Side-chain changes in a minibinder against a sulfurtransferase

The target is a sulfurtransferase, with this sequence: MNNNNKIYQKIEKDSEGYLKKTEDWNTEIAKIIAQKENINLRSDHWKIIIFIRNFYLQFKLTPSMRMLIKSIKYKMNHSEINSIYLFKLFPKGPARQASKIAGIPRPNKCL

The starting binder has this sequence: SKMSRGEIIVAAAALIPRLKVKKKKLTKIFKALLQERKDNPNGPNADKVQEAIEEVLIKILKAEEGIDRAKETIKKLQ

Modelled complex:
């Protein structure tokens, strides 16, 4: 834990705390970011985090909230995934918080 | 509801190549839109281009889901 905090402090981040290099990410770094976001990562959080990270690696796009909900619908065979569920997991904004924890770029609908 | 097991398999098998063609066409459009966004990130159409990217990607994901479901149907009924 203390060793991972030292590694995290050396990793390049933007002013909002997003990783500048997605390849610096691992699950221990994700836990540290989530702690700073006041989120205790559980199984459901990890499902979304891994999903959104794989989405980014495949498409080179960070999904908006709308894209996240639609992509989960089509890829995860979900039954209960909606905005209410996602806000329970990520209270300050699911697309923003999940992307930050997943070590991918900030959701960017404004260019 | 009256379709036989064999008829369902044939219908699912016929759907797969149609969805693959649709996905291929959409992927070409997606790549072109990504290039447009890269070339004109602050252009007057940037918001419209971003909307189009999102809509095309959603259609690609729907086609992929359709292909996966058709393959699952064939596998289950074989």
């Amino acid at each position: 834990m203390n060793n991972n905090n030292k590694i995290y402090q050396k990793i390049e981040k933007d002013s909002e705390g997003y990783l500048k290099k997605t390849e610096d990410w691992n699950t221990e770094i994700a836990k540290i970011i989530a702690q700073k976001e006041n989120i205790n990562l559980r199984s459901d959080h990890w499902k979304i985090i891994i999903f959104i990270r794989n989405f980014y690696l495949q498409f080179k796009l960070t999904p908006s909230m709308r894209m996240l909900i639609k992509s989960i619908k089509y890829k995860m065979n979900h039954s209960e995934i909606n905005s209410i569920y996602l806000f329970k997991l990520f209270p300050k904004g699911p697309a923003r918080q999940a992307s930050k924890i997943a070590g991918i770029p900030r959701p960017n609908k404004c260019l | 509801s009256k379709m036989s097991r064999g008829e369902i398999i044939v219908a699912a098998a016929a759907l797969i190549p149609r969805l693959k063609v649709k996905k291929k066409k959409l992927t070409k459009i997606f790549k072109a839109l990504l290039q447009e966004r890269k070339d004109n990130p602050n252009g007057p159409n940037a918001d419209k281009v971003q909307e189009a990217i999102e809509e095309v990607l959603i259609k690609i994901l729907k086609a992929e889901e359709g292909i996966d479901r058709a393959k699952e149907t064939i596998k289950k009924l074989q």

All structures and binding effects described here are computed rather than measured.

The first design makes R37M and E54Y in the starting binder, our initial incumbent. Binder Arg37, in the first helix, only grazes target Lys60 and Leu61, while Glu54, in the second, rests against target Met67. This design should bind far less avidly than the incumbent. It has no reliable pose, so neither change can be singled out.

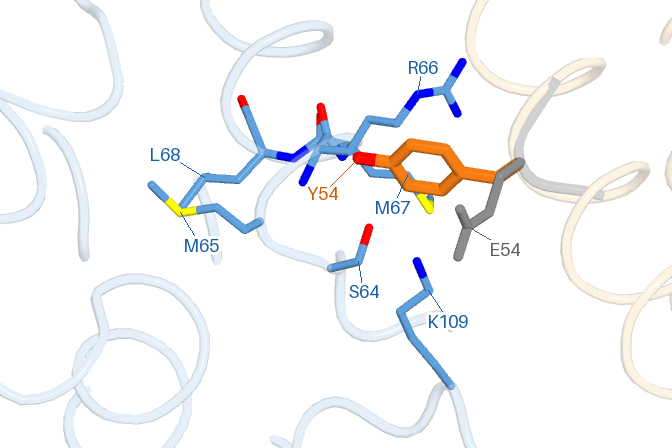
E54Y laid onto the incumbent's pose, with the old side chain gray, the new one orange, and target residues including Arg66 and Met67 blue. Only one of the repeated predictions is pictured each time, with dashes for its possible hydrogen bonds; the discussion ignores those that don't recur across predictions.

Next come I58V and L61D, in the second helix. Binder Ile58 leans on target Lys70, and binder Leu61 sits among target Phe59, Ser71, Tyr74 and Lys75. The predicted verdict is strongly destabilizing for binding, and no dependable complex emerges. Burying a carboxylate beside aromatic rings is probably costly, though the smaller valine may contribute.

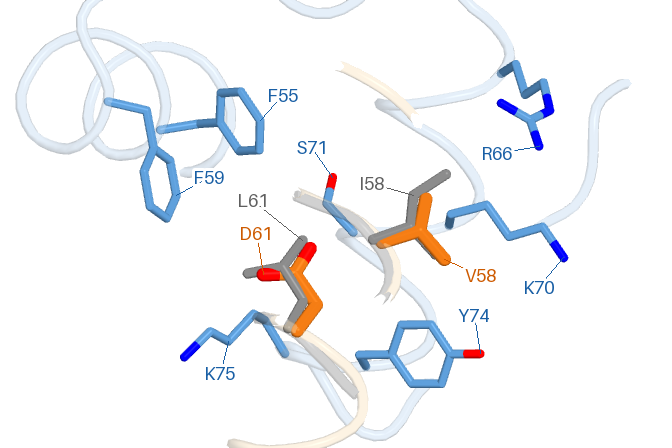
L61D and I58V laid onto the incumbent's pose, near target Phe59, Lys70 and Tyr74.

K62E reverses the charge of binder Lys62, which lies against target Tyr74. Compared with the incumbent, predicted binding is worse. The placement becomes uncertain, but an electron-rich aromatic face generally suits lysine better than glutamate.

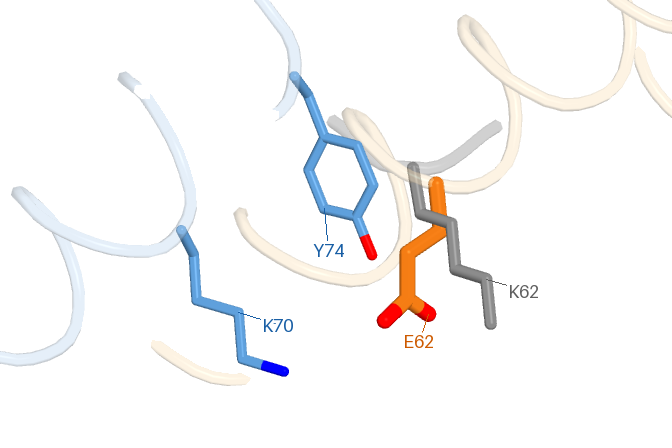
K62E with target Lys70 and Tyr74.

E64K reverses the charge of binder Glu64, which forms a salt bridge with target Lys75. By the model's reckoning, this is a much weaker binder than the incumbent. There is no trustworthy pose to inspect, although repulsion between the two lysines is a natural explanation.

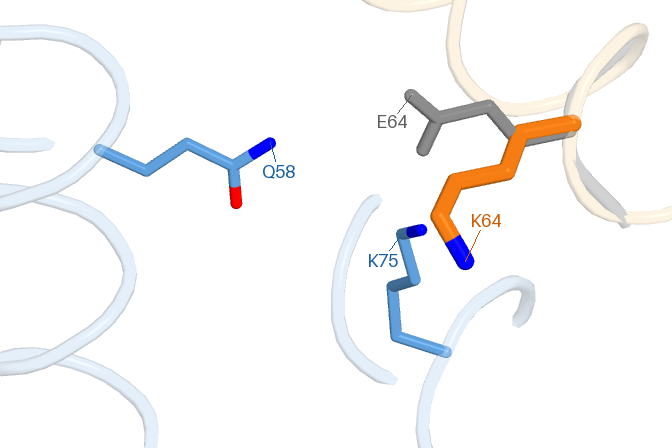
E64K laid onto the incumbent's pose, beside target Gln58 and Lys75.

Another design pairs P41M with K62F. Binder Pro41, in a loop, brushes target Leu111, and binder Lys62 contacts target Tyr74. The pair should bind less avidly than the incumbent. The modelled complex is too uncertain to show whether the new ring meets the tyrosine, or which change is responsible.

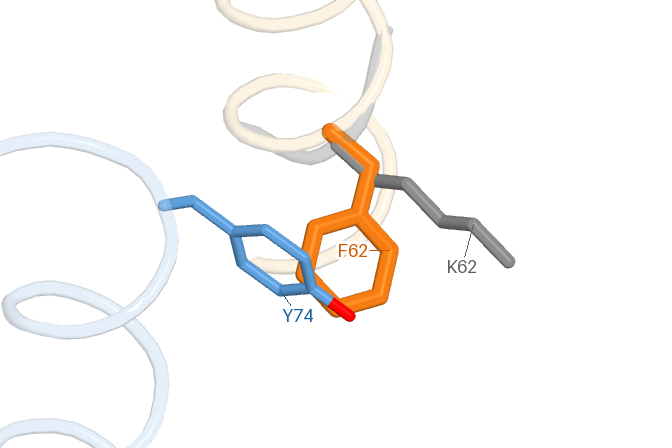
K62F laid onto the incumbent's pose, beside target Tyr74.

L57F enlarges binder Leu57, which reaches from the second helix to target Phe55, Phe59 and Met67. The change is predicted to stabilize binding, and it is carried forward. The binder shifts, and its Phe57 meets target Phe51, Met67 and Ser71. In the first helix, binder Phe30 gains target Phe55 and Met67, and binder Lys31 gains target Phe59. The benefit may come from this reseating as well as from the ring itself.

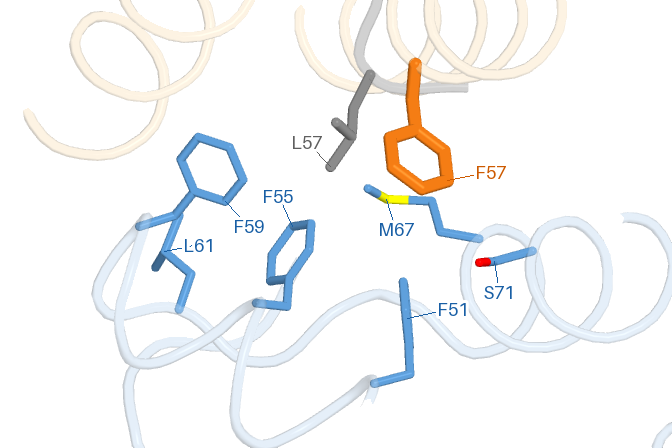
L57F among target Phe51, Phe55, Phe59, Met67 and Ser71.

On this new incumbent come I58L and L61V. Binder Ile58 touches target Lys70, while binder Leu61 now touches target Lys70, Ser71 and Tyr74. Predicted binding is better, so both changes stay. Leu58 keeps the contact with target Lys70 and Val61 meets target Lys75, whose salt bridge passes from binder Glu64 to Glu65. Reshaping the pair while keeping it nonpolar plausibly improves the fit, but neither change is tested alone.

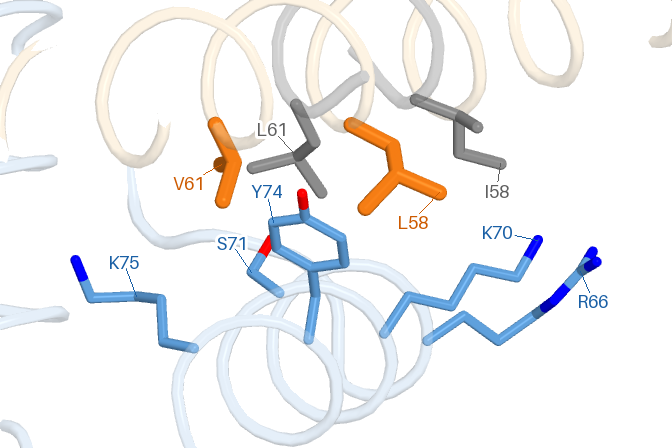
L61V and I58L with target Lys70, Ser71, Tyr74 and Lys75.

L34M alters binder Leu34, a first-helix residue against target Phe59, Leu61 and Leu111. The model rates this a weaker binder than the incumbent. Met34 keeps target Phe59 and Leu111 but loses target Leu61. Binder Gln50 gains a hydrogen bond to the backbone of target Leu111, while binder Arg37 and Leu58 lose their packing against target Leu111 and Lys70, respectively. Branched leucine may fill this space better than flexible methionine.

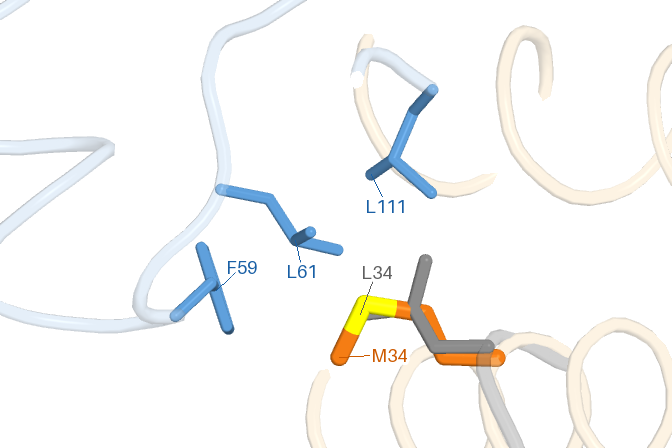
L34M with target Phe59, Leu61 and Leu111.

T27V and E54D come together. Binder Thr27 scarcely reaches target Gln58, while binder Glu54 lies against target Arg66 and Met67 and forms a salt bridge with the arginine. This design should bind less avidly than the incumbent. Val27 meets target Phe59, and Asp54 retains the bridge and target Met67. Packing is redistributed elsewhere, with binder Phe30 and Phe57 gaining target Leu111 as binder Leu34 loses it. The shorter acid may draw the binder into a poorer fit, though T27V could also be responsible.

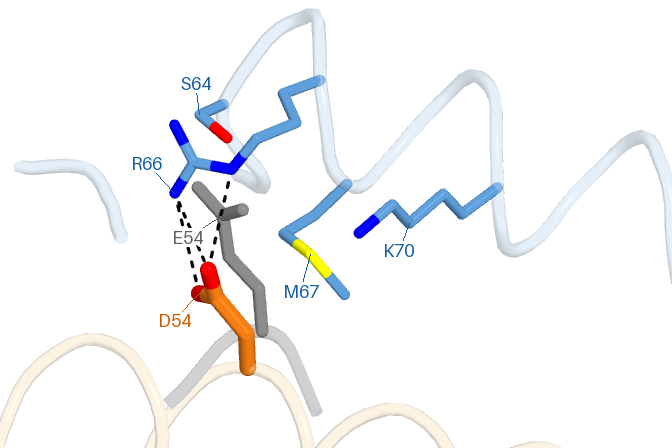
E54D with target Ser64, Arg66, Met67 and Lys70.

E54L and E65D change two binder glutamates. Glu54 pairs with target Arg66 and touches Met67, while Glu65 lies along target Tyr74 and Lys75 and pairs with that lysine. The computed verdict is strongly destabilizing for binding, with no well-defined pose. Leucine cannot form a salt bridge and aspartate has less reach, so both charge pairs may suffer.

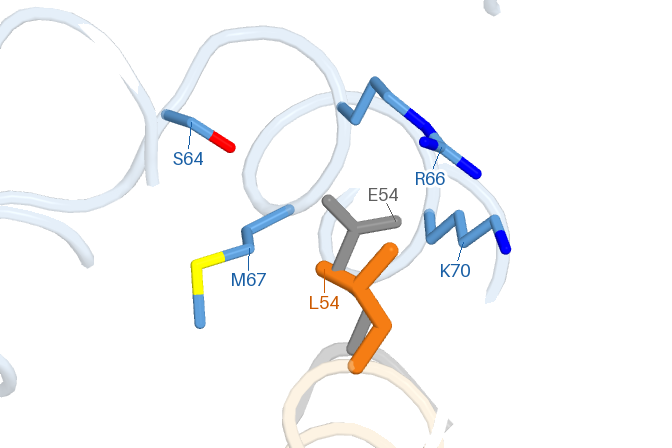
E54L near target Arg66 and Met67.

F30Y adds a hydroxyl to binder Phe30, which nestles against target Phe55, Phe59 and Met67. Relative to the incumbent, predicted binding is far worse. The binder cannot be placed reliably, but a likely reason is that the hydroxyl must give up water in a nonpolar spot that offers little in return.

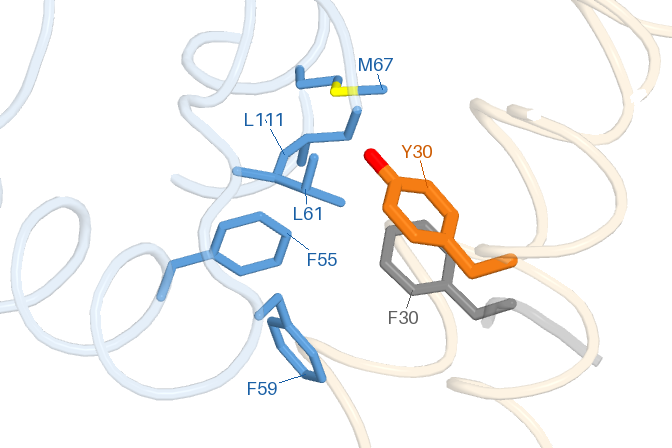
F30Y among target Phe55, Phe59 and Met67.

The next design combines R37K and E65I. Binder Arg37 now hydrogen-bonds to the backbone of target Cys110 and touches Leu111, and binder Glu65 contacts target Tyr74 and bridges to Lys75. By the model's reckoning, it is about as good a binder as the incumbent, which stays. Lys37 only skims target Leu111, Ile65 keeps both neighbours without the bridge, and binder Val61 trades target Lys75 for Ser71. The lost polar interactions seem either modest in value or offset by nonpolar packing.

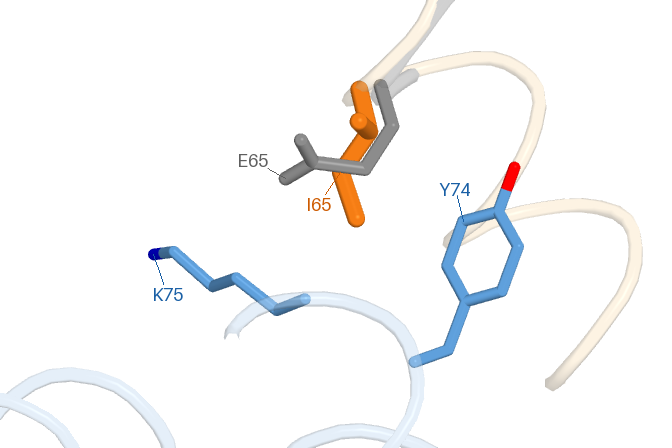
E65I with target Tyr74 and Lys75.

F57A and E65G trim two residues of the second helix. Binder Phe57 currently contacts target Phe51, Phe55 and Met67, and binder Glu65 still engages target Tyr74 and Lys75. This design should bind far more avidly than the incumbent, and it takes over. The pose shifts, putting Ala57 against target Phe59 and leaving Gly65 with hardly any contact. Binder Ile53 gains target Leu61 and binder Leu58 gains target Met67 and Ser71, while binder Phe30 and Leu34 give up some packing. Less bulk may let the second helix settle closer, though the credit cannot be divided. Since L57F also helps in its own setting, the preferred size at position 57 probably depends on the pose and neighbours.

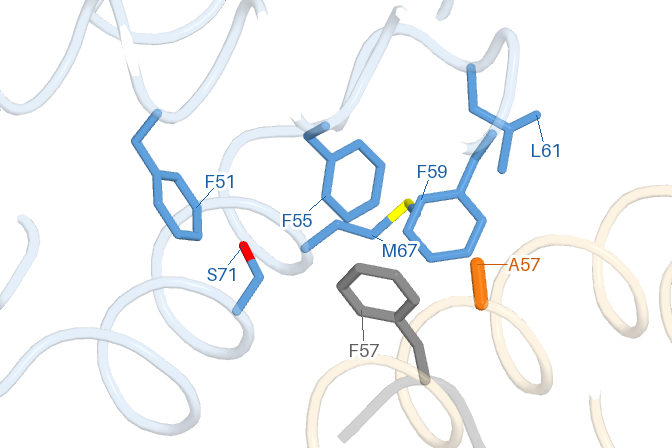
F57A among target Phe51, Phe55, Phe59 and Met67.

F30S and E54N are made on that design, where binder Phe30 touches target Phe59 and binder Glu54 touches target Met67. The pair is predicted to destabilize binding. Asn54 keeps its contact, but Ser30 finds no lasting partner, and binder Ile53 loses target Leu61. Removing the ring is the more visible loss, although the missing charge may matter too.

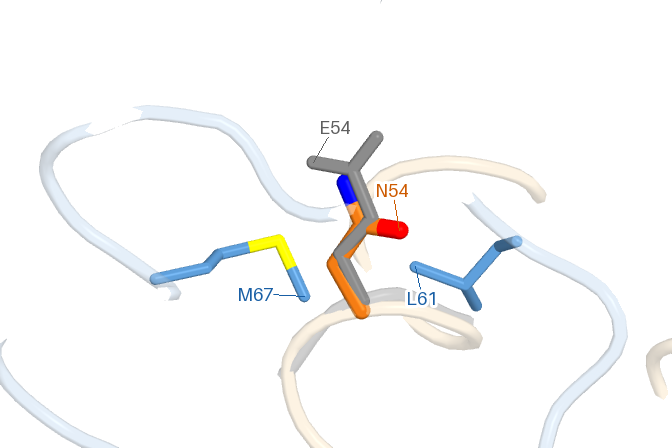
E54N with target Leu61 and Met67.

V61A and E64Y follow. Binder Val61 is surrounded by target Phe55, Phe59, Ser71, Tyr74 and Lys75, while binder Glu64 hydrogen-bonds to target Gln58 and again bridges to Lys75. Against the incumbent, computed binding is far worse. Ala61 retains only target Phe55, and Tyr64 merely brushes target Gln58. Binder Arg69 also loses its hydrogen bond to the backbone of target Tyr74. An underfilled pocket and lost polar partners probably outweigh gains such as a bridge from binder Glu55 to target Lys70.

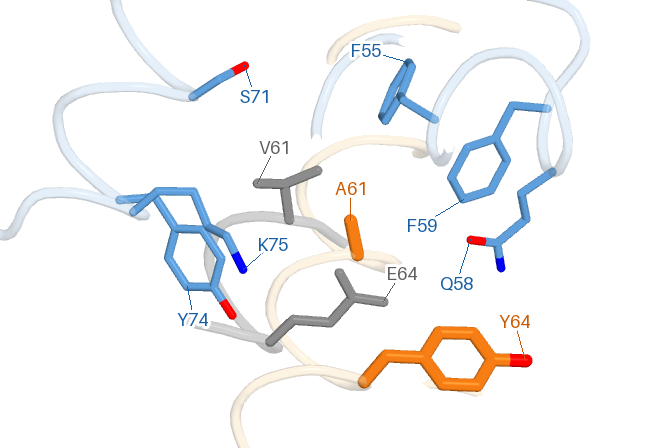
V61A and E64Y with target Phe55, Gln58, Phe59, Tyr74 and Lys75.

L58E and V61Y alter binder Leu58, which lies across target Met67, Lys70 and Ser71, and binder Val61 in its largely aromatic pocket. The model makes this a much weaker binder than the incumbent. Yet Glu58 bridges to target Arg66 and Lys70 and keeps Met67, while Tyr61 touches target Phe51, Phe55, Phe59, Ser71 and Lys75. The contacts alone do not explain the result. Stripping water from the acid or accommodating the bulky tyrosine may cost more than these interactions return.

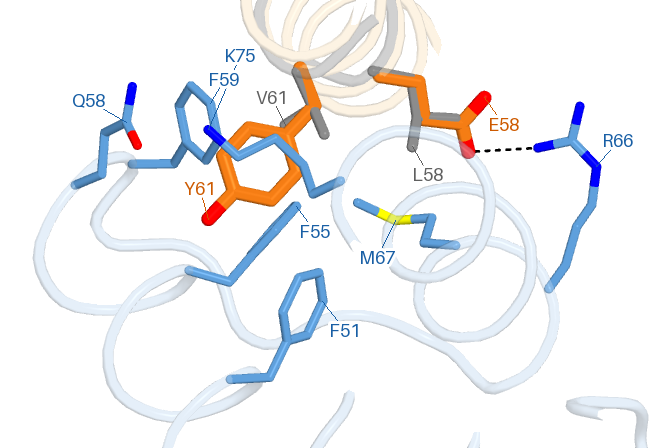
V61Y and L58E with target Phe51, Phe55, Phe59, Arg66 and Met67.

K62Q removes the charge from binder Lys62, still beside target Tyr74. This design should bind about as avidly as the incumbent, which is retained. Gln62 keeps the tyrosine contact, suggesting that a long polar side chain suffices without a positive charge.

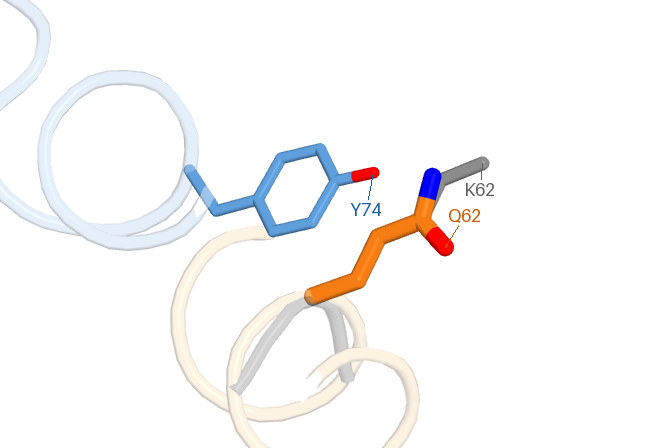
K62Q beside target Tyr74.

F30P replaces binder Phe30, the first helix's contact with target Phe59. The predicted verdict is strongly destabilizing for binding. Pro30 makes no consistent contact, and binder Leu58 loses target Ser71. Besides lacking the aromatic ring, proline cannot donate a backbone hydrogen bond and may distort the helix.

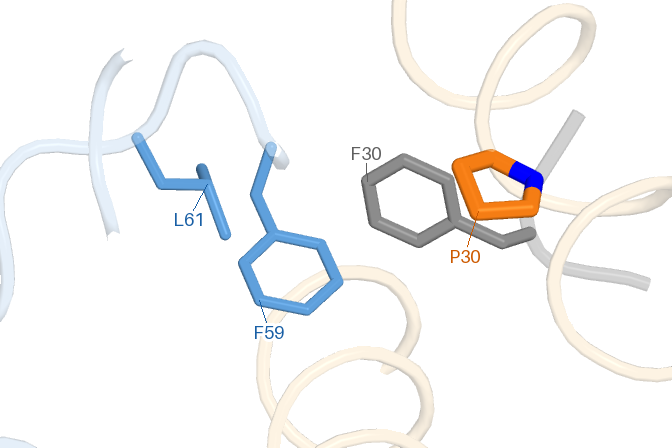
F30P with target Phe59 and Leu61.

K62M gives binder Lys62, the neighbour of target Tyr74, a nonpolar replacement of similar length. Predicted binding is worse than the incumbent's. Met62 still touches the tyrosine, but binder Val61 no longer does. Taken with the other changes at position 62, this suggests a preference for a polar tip that is not acidic.

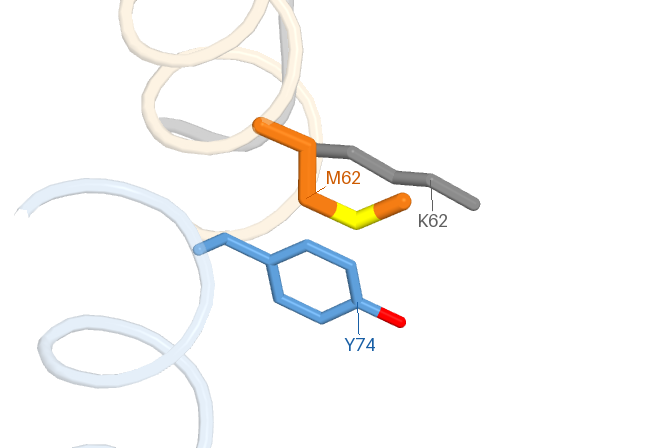
K62M beside target Tyr74.

The best design overall is the one produced by F57A and E65G. It differs from the start by L57A, I58L, L61V and E65G, and is predicted to bind far better, with a confidently modelled interface.

Its sequence is: SKMSRGEIIVAAAALIPRLKVKKKKLTKIFKALLQERKDNPNGPNADKVQEAIEEVALKIVKAEGGIDRAKETIKKLQ

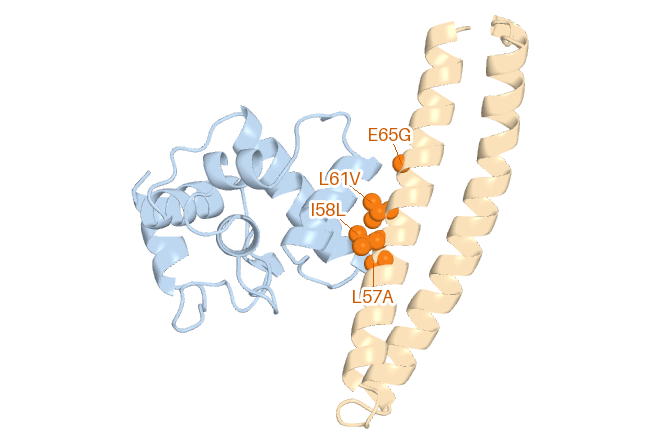
The whole final complex, with the target pale blue, the binder pale orange, and side chains that differ from the start as orange spheres.

For this target, the predictions favor a second helix that lays compact nonpolar side chains on a patch rich in aromatic rings. Binder Ala57 meets target Phe59, binder Leu58 spans target Met67, Lys70 and Ser71, and binder Val61 sits among target Phe55, Phe59 and Tyr74. Binder Ile53 and Ile60 extend this surface, and glycine at 65 is favored together with alanine at 57. From the first helix, the predictions favor phenylalanine at 30 and, in an earlier pose, leucine over methionine at 34.

Around that core, they favor binder glutamates at 55 and 64 facing target Arg66 and Lys75, glutamate kept at 54, and lysine or glutamine at 62 beside target Tyr74. They disfavor tyrosine or proline at binder position 30, lysine at 64, and glutamate or methionine at 62. Aspartate, alanine or tyrosine at 61 and glutamate at 58 also look best avoided, though that evidence comes only from paired changes.